Researcher: The surface this nanobody covers spans helices and adjoining loops on a MarR family transcriptional regulator from Streptomyces.

Target: MTLMETPQTPGGEETLTIPKLAARAGVSRTLVHRLATNPAEGWPAPRFRPGSSRPEYPVAWFDTYWAQRQARITQGRCTDLQRGPDGA

Starting nanobody: DVQLVESGGGLVQPGGSLRLSCAASGRTSSLYSMGWFRQAPGKEREFIGAIYVDTGVPYYALSEKGRFTISRDNSKNTLYLQMNSLRPEDTAVYYCAAVEWTDDDDYEKEYWGQGTLVTVSS

How do they meet?

Modeller: The nanobody's CDR3 loop lies against target Arg29 and Arg54, CDR2 meets target His33 and Thr37, and framework aromatics cover target Phe48 and Ser53. These structures and every change in binding are computed, not measured. Numbering is sequential along each chain, and residues belong to the binder unless marked as the target's.

Researcher: The first candidate is S33L in CDR1, where serine makes no lasting contact. What happens?

Modeller: It is predicted to bind more tightly and becomes the baseline. Leu33 rests against target Pro55, and that nonpolar contact probably outweighs losses elsewhere, including Asp105's salt bridge to target Arg29.

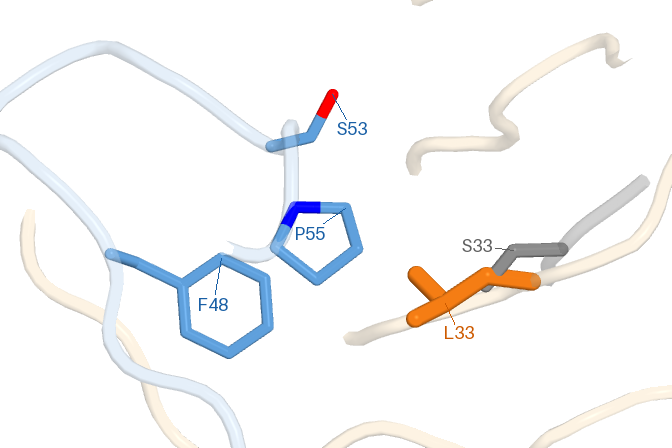
S33L beside target Phe48, Ser53 and Pro55, with the old side chain gray, the new one orange and target residues blue. These views use one predicted model apiece and draw its polar contacts as dashes; the text follows the consensus of the predictions, so the two can differ.

Researcher: And A50E in CDR2, where alanine grazes target Phe48?

Modeller: That is predicted to bind far more weakly, with no reliable placement on the target. Glutamate may be too large and charged to sit beside that ring.

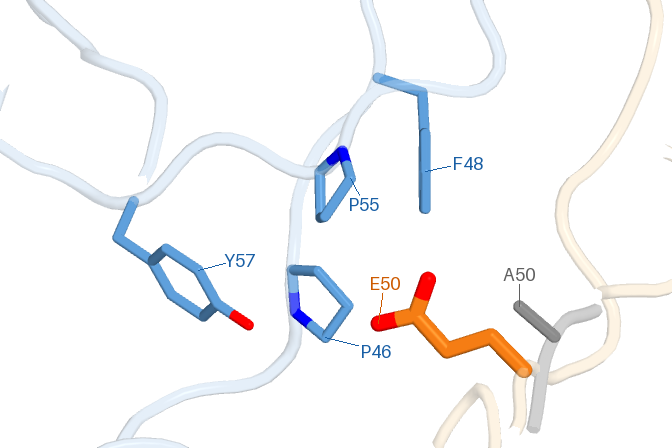
A50E with target Pro46, Phe48, Pro55 and Tyr57.

Researcher: What about V57W with T102Y? Val57 contacts target Pro39, and Thr102 hydrogen-bonds to target Arg29.

Modeller: Predicted binding is about the same, so the baseline stays. Trp57 still meets target Pro39 and Tyr102 keeps the backbone hydrogen bond, suggesting the rings add little.

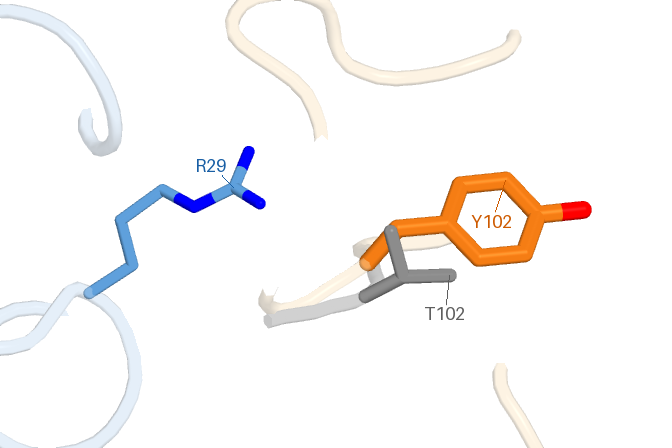
T102Y beside target Arg29.

Researcher: Next come A98H and E110N in CDR3. Ala98 brushes target Ser53, while Glu110 hydrogen-bonds to that serine and forms a salt bridge with target Arg54.

Modeller: The pair is predicted to bind much more weakly, and no dependable complex emerges. Crowding by histidine or the loss of glutamate's charge could be responsible.

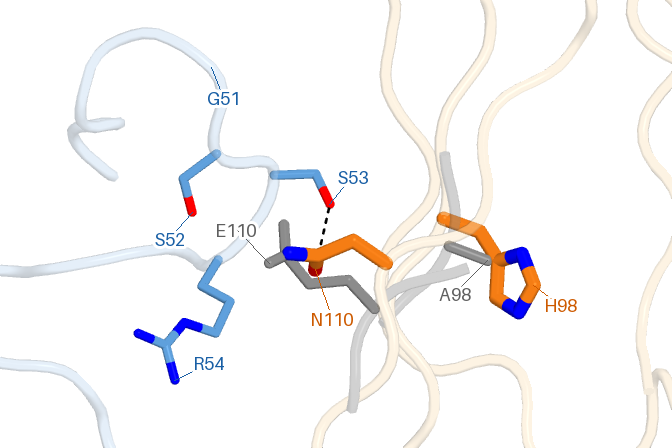
A98H and E110N near target Ser52, Ser53 and Arg54.

Researcher: Does D54S matter? Asp54 in CDR2 only skims target His33.

Modeller: Predicted binding hardly moves, and the edit is left behind. Ser54 just reaches target Thr37, so neither side chain seems to contribute much here.

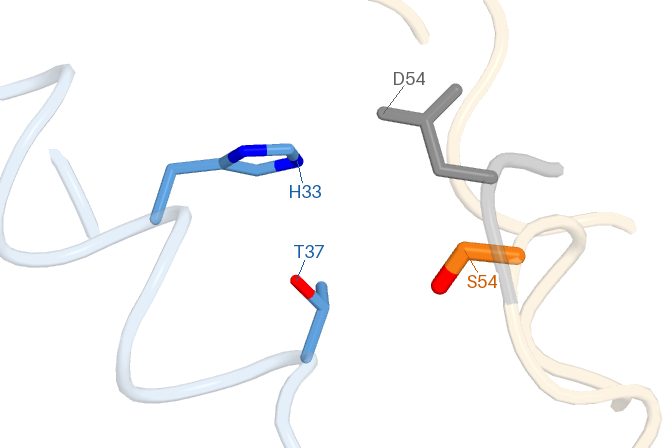
D54S with target His33 and Thr37.

Researcher: What does L33A do, replacing the leucine against target Pro55?

Modeller: This candidate is predicted to bind far more weakly and has no trustworthy pose. Alanine, like the original serine, is probably too short to cover the proline.

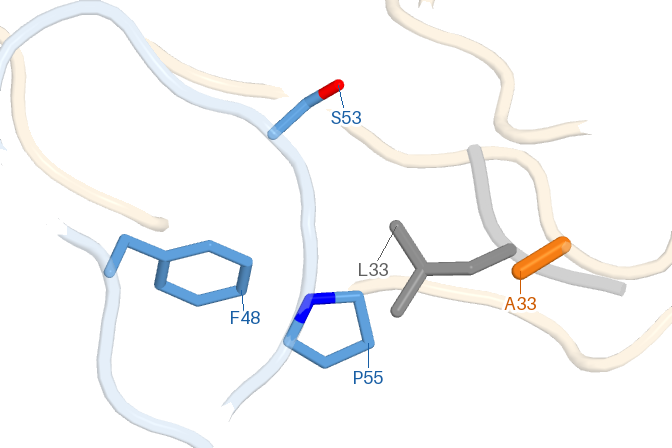
L33A near target Phe48, Ser53 and Pro55.

Researcher: And E108V? Glu108 in CDR3 lies against target Pro19 and Arg54, with a backbone hydrogen bond to the latter.

Modeller: With valine, the nanobody is predicted to bind much more weakly. Val108 still touches the arginine but loses the proline contact and the hydrogen bond. A short, branched side chain may lack the reach.

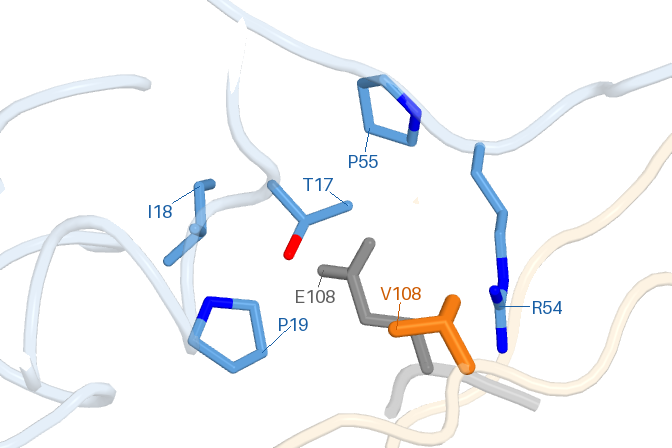
E108V among target Thr17, Pro19 and Arg54.

Researcher: Suppose E108I replaces that same glutamate, alongside Y59S in CDR2, where tyrosine covers target Ala45 and Pro46?

Modeller: The combination is predicted to bind more weakly. Ile108 keeps the backbone bond and meets target Thr17 and Arg54, but misses target Pro19, while Ser59 scarcely reaches its neighbours. Either loss of packing could matter.

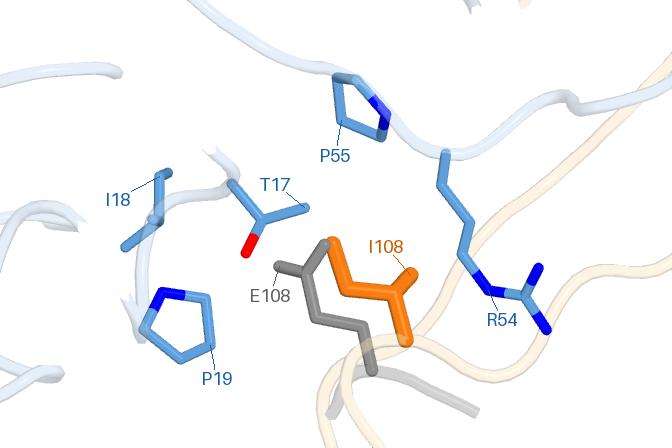
E108I among target Thr17, Pro19 and Arg54.

Researcher: How about Y52I with D104E? Tyr52 contacts target Thr37 and hydrogen-bonds to target Tyr57; Asp104 grazes target Arg29.

Modeller: It is predicted to bind about as tightly, leaving the baseline in place. Ile52 keeps the threonine contact and Glu104 stays peripheral. The lost hydrogen bond appears dispensable here.

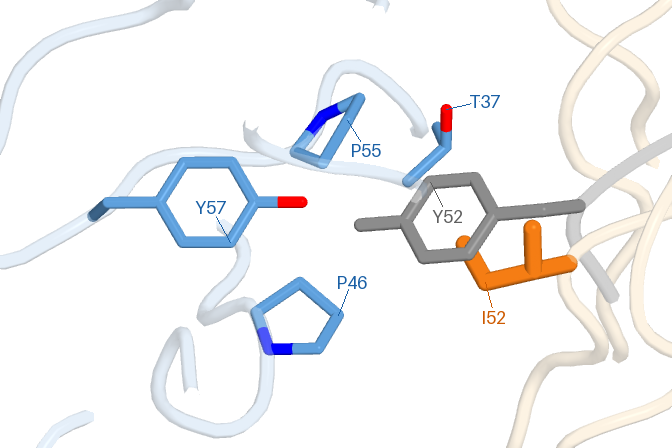
Y52I with target Thr37, Pro55 and Tyr57.

Researcher: Now T102E and E110W. Thr102 hydrogen-bonds to target Arg29, and Glu110 engages target Ser53 and Arg54.

Modeller: That candidate is predicted to bind far more weakly and cannot be placed with confidence. Tryptophan cannot reproduce glutamate's polar contacts, a plausible cause, though Glu102 may contribute.

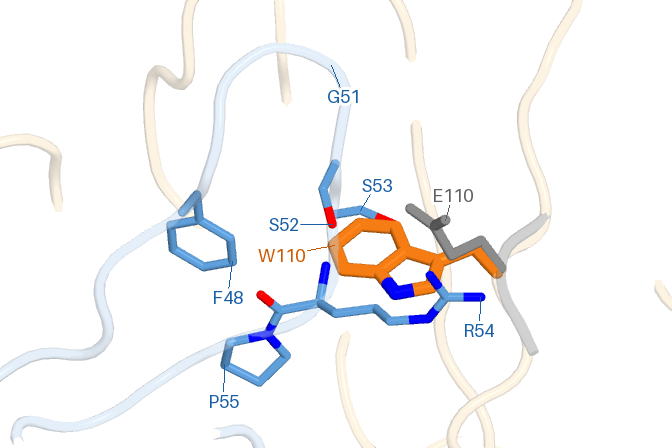
E110W laid onto the earlier design's pose, near target Ser52, Ser53 and Arg54.

Researcher: What if E110W comes instead with D104E, at the aspartate brushing target Arg29?

Modeller: Again it is predicted to bind far more weakly, without a settled pose. Since D104E was tolerated in another pairing, suspicion falls on the tryptophan.

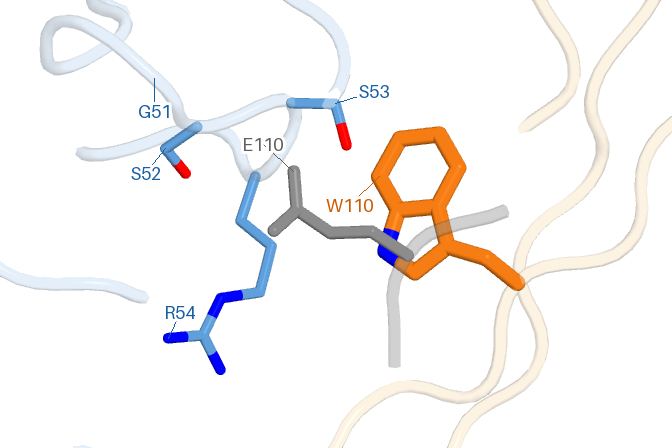
E110W beside target Gly51, Ser52, Ser53 and Arg54.

Researcher: And D105E with Y107G in CDR3? Asp105 has a backbone hydrogen bond to target Arg29, while Tyr107 has no stable partner.

Modeller: This pair is predicted to bind more tightly and becomes the baseline. Glu105 makes no lasting contact, and Gly107 lightly touches target Pro19 and Arg29. The salt bridge to target Arg54 passes from Glu110 to Glu108. Glycine may let the loop resettle, but neither edit is isolated.

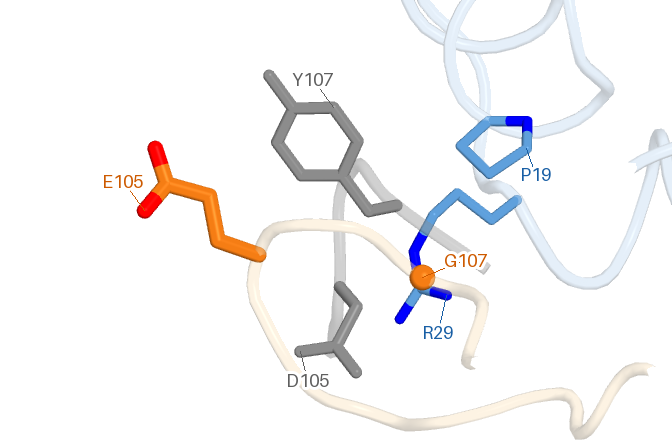
D105E and Y107G near target Pro19 and Arg29, with the old binder laid onto the new pose.

Researcher: What of E108D, now that Glu108 both touches target Pro19 and pairs with target Arg54?

Modeller: It is predicted to bind much more weakly. Asp108 makes a backbone bond to target Arg54, but leaves the proline and switches its salt bridge to target Arg29. The charge is unchanged, so length probably matters.

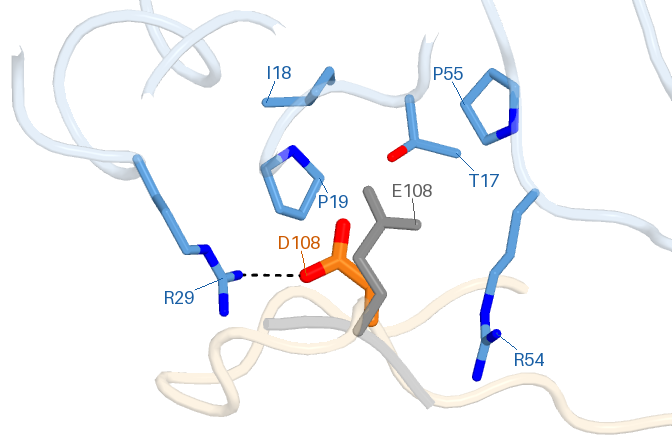
E108D with target Pro19, Arg29 and Arg54.

Researcher: In CDR2, what do T55V and V57I do? Thr55 rests on target Pro39, which Val57 now only skims.

Modeller: The candidate is predicted to bind more tightly, and both edits carry forward. Val55 meets target Thr37, Ile57 covers target Pro39, and Tyr52 gains contact with target His33 and Pro55. Better nonpolar fit probably offsets some losses elsewhere.

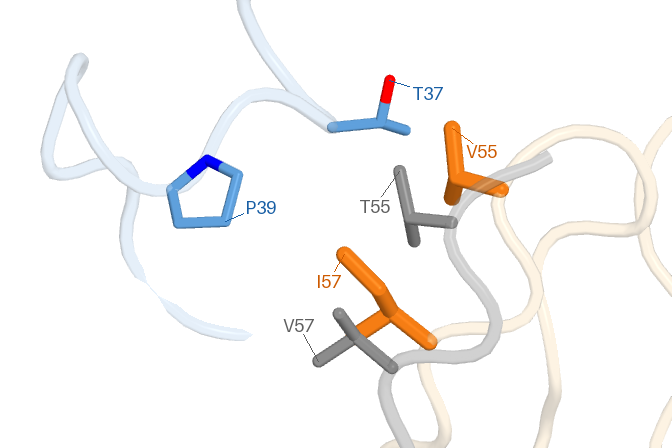
T55V and V57I beside target Thr37 and Pro39.

Researcher: Then Y52F with E110K? Besides that packing, Tyr52 hydrogen-bonds to target Tyr57. Glu110 still bonds to target Ser53 and lies against target Arg54.

Modeller: This one is predicted to bind far more weakly, with no credible arrangement. Lysine beside arginine suggests charge repulsion; the missing tyrosine hydroxyl cannot be judged separately.

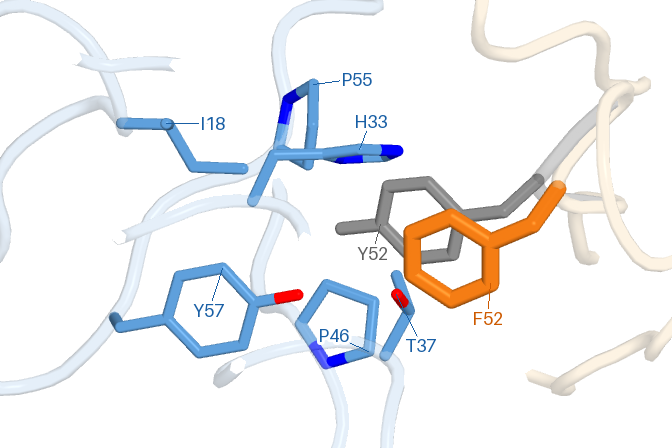
Y52F laid onto the earlier design's pose, among target His33, Thr37, Pro55 and Tyr57.

Researcher: How do Y59I and G107F fare? Tyr59 covers target Ala45 and Pro46, and Gly107 now has a backbone hydrogen bond to target Arg29.

Modeller: The nanobody is predicted to bind much more weakly with them. Ile59 retains only the proline contact, Phe107 loses the bond, and Asp103 loses a salt bridge to target Arg29. Reduced packing or a disturbed CDR3 could explain it.

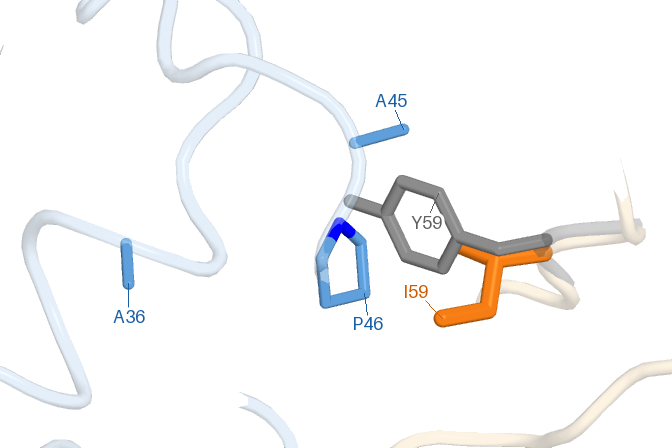
Y59I with target Ala36, Ala45 and Pro46.

Researcher: And G107P with E110R, changing residues bonded to target Arg29 and Ser53, respectively?

Modeller: It is predicted to bind far more weakly, and its position is unresolved. Proline may restrict the loop, while Arg110 would bring positive charge beside target Arg54.

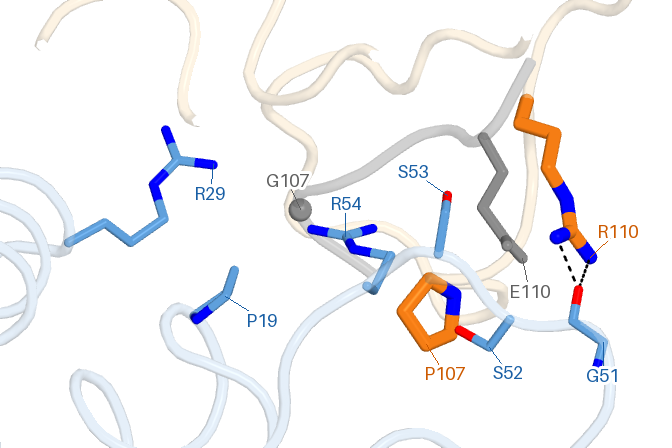
G107P and E110R with target Pro19, Arg29, Ser53 and Arg54.

Researcher: What about L33M and V55L, at the residues touching target Pro55 and Thr37?

Modeller: That pair is predicted to bind more weakly. Both contacts persist, but Asp54 loses packing against target His33, and Ile57 leaves target Pro39. The longer side chains may shift CDR2.

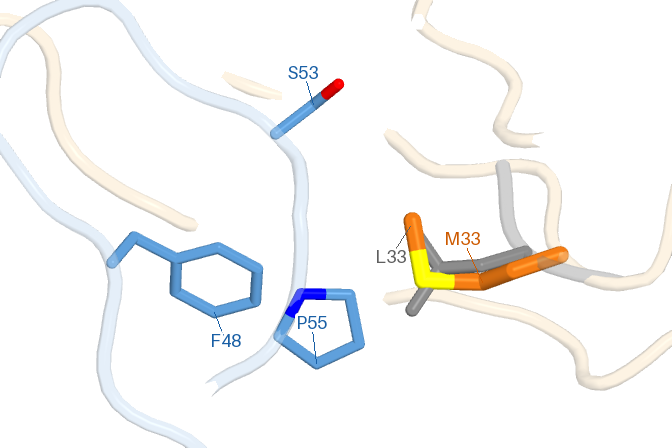
L33M beside target Phe48, Ser53 and Pro55.

Researcher: And L31I in CDR1 with E100A in CDR3? Neither old residue consistently touches the target.

Modeller: The candidate is predicted to bind more tightly and becomes the baseline. Neither replacement makes lasting contact, although Leu33 gains target Phe48 and Phe37 gains target Ser52. The effect may be indirect; the contacts do not show how it arises.

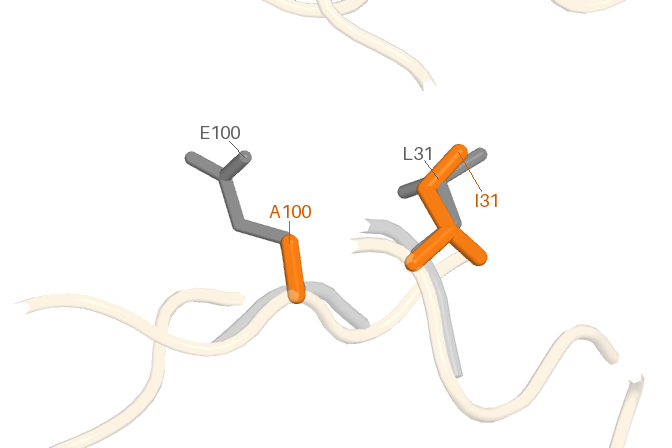
L31I and E100A, with no target residue close enough to draw.

Researcher: Which design is best overall?

Modeller: The one carrying L31I, S33L, T55V, V57I, E100A, D105E and Y107G: DVQLVESGGGLVQPGGSLRLSCAASGRTSSIYLMGWFRQAPGKEREFIGAIYVDVGIPYYALSEKGRFTISRDNSKNTLYLQMNSLRPEDTAVYYCAAVAWTDDEDGEKEYWGQGTLVTVSS

It is predicted to bind far more tightly than the starting nanobody, with a confidently modelled interface.

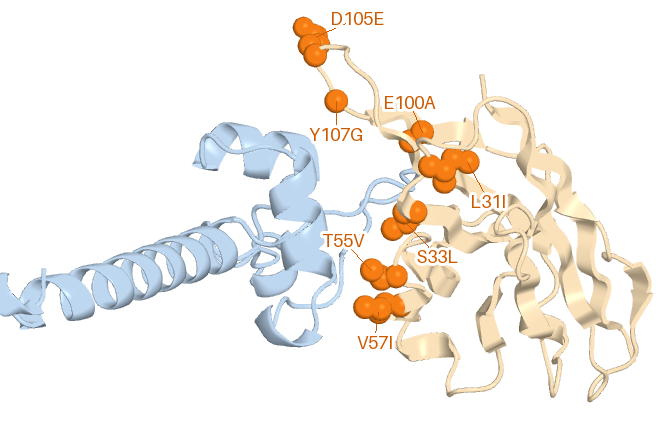
The final complex, with the target pale blue, the binder pale orange and side chains that differ from the start as orange spheres.

Researcher: So what does this target want from a binder?

Modeller: The predictions favor closely fitted packing around the target's prolines: Leu33 on target Pro55 and Phe48, Val55 and Ile57 together on target Thr37 and Pro39, and probably Tyr59 on target Ala45 and Pro46. Phe37, Phe47, Trp101 and Trp112 supply further aromatic contacts, though no edit tests them.

Near the target's arginines, they favor an acidic CDR3. Glu108 has the length to reach target Pro19 and Arg54, Glu110 hydrogen-bonds to target Ser53, and Asp103 pairs with target Arg29, which also bonds to flexible Gly107.

They disfavor small residues at binder position 33, glutamate at 50 and shorter side chains at 108. Replacing Gly107 or Glu110 also looks costly, although that evidence comes entirely from paired edits.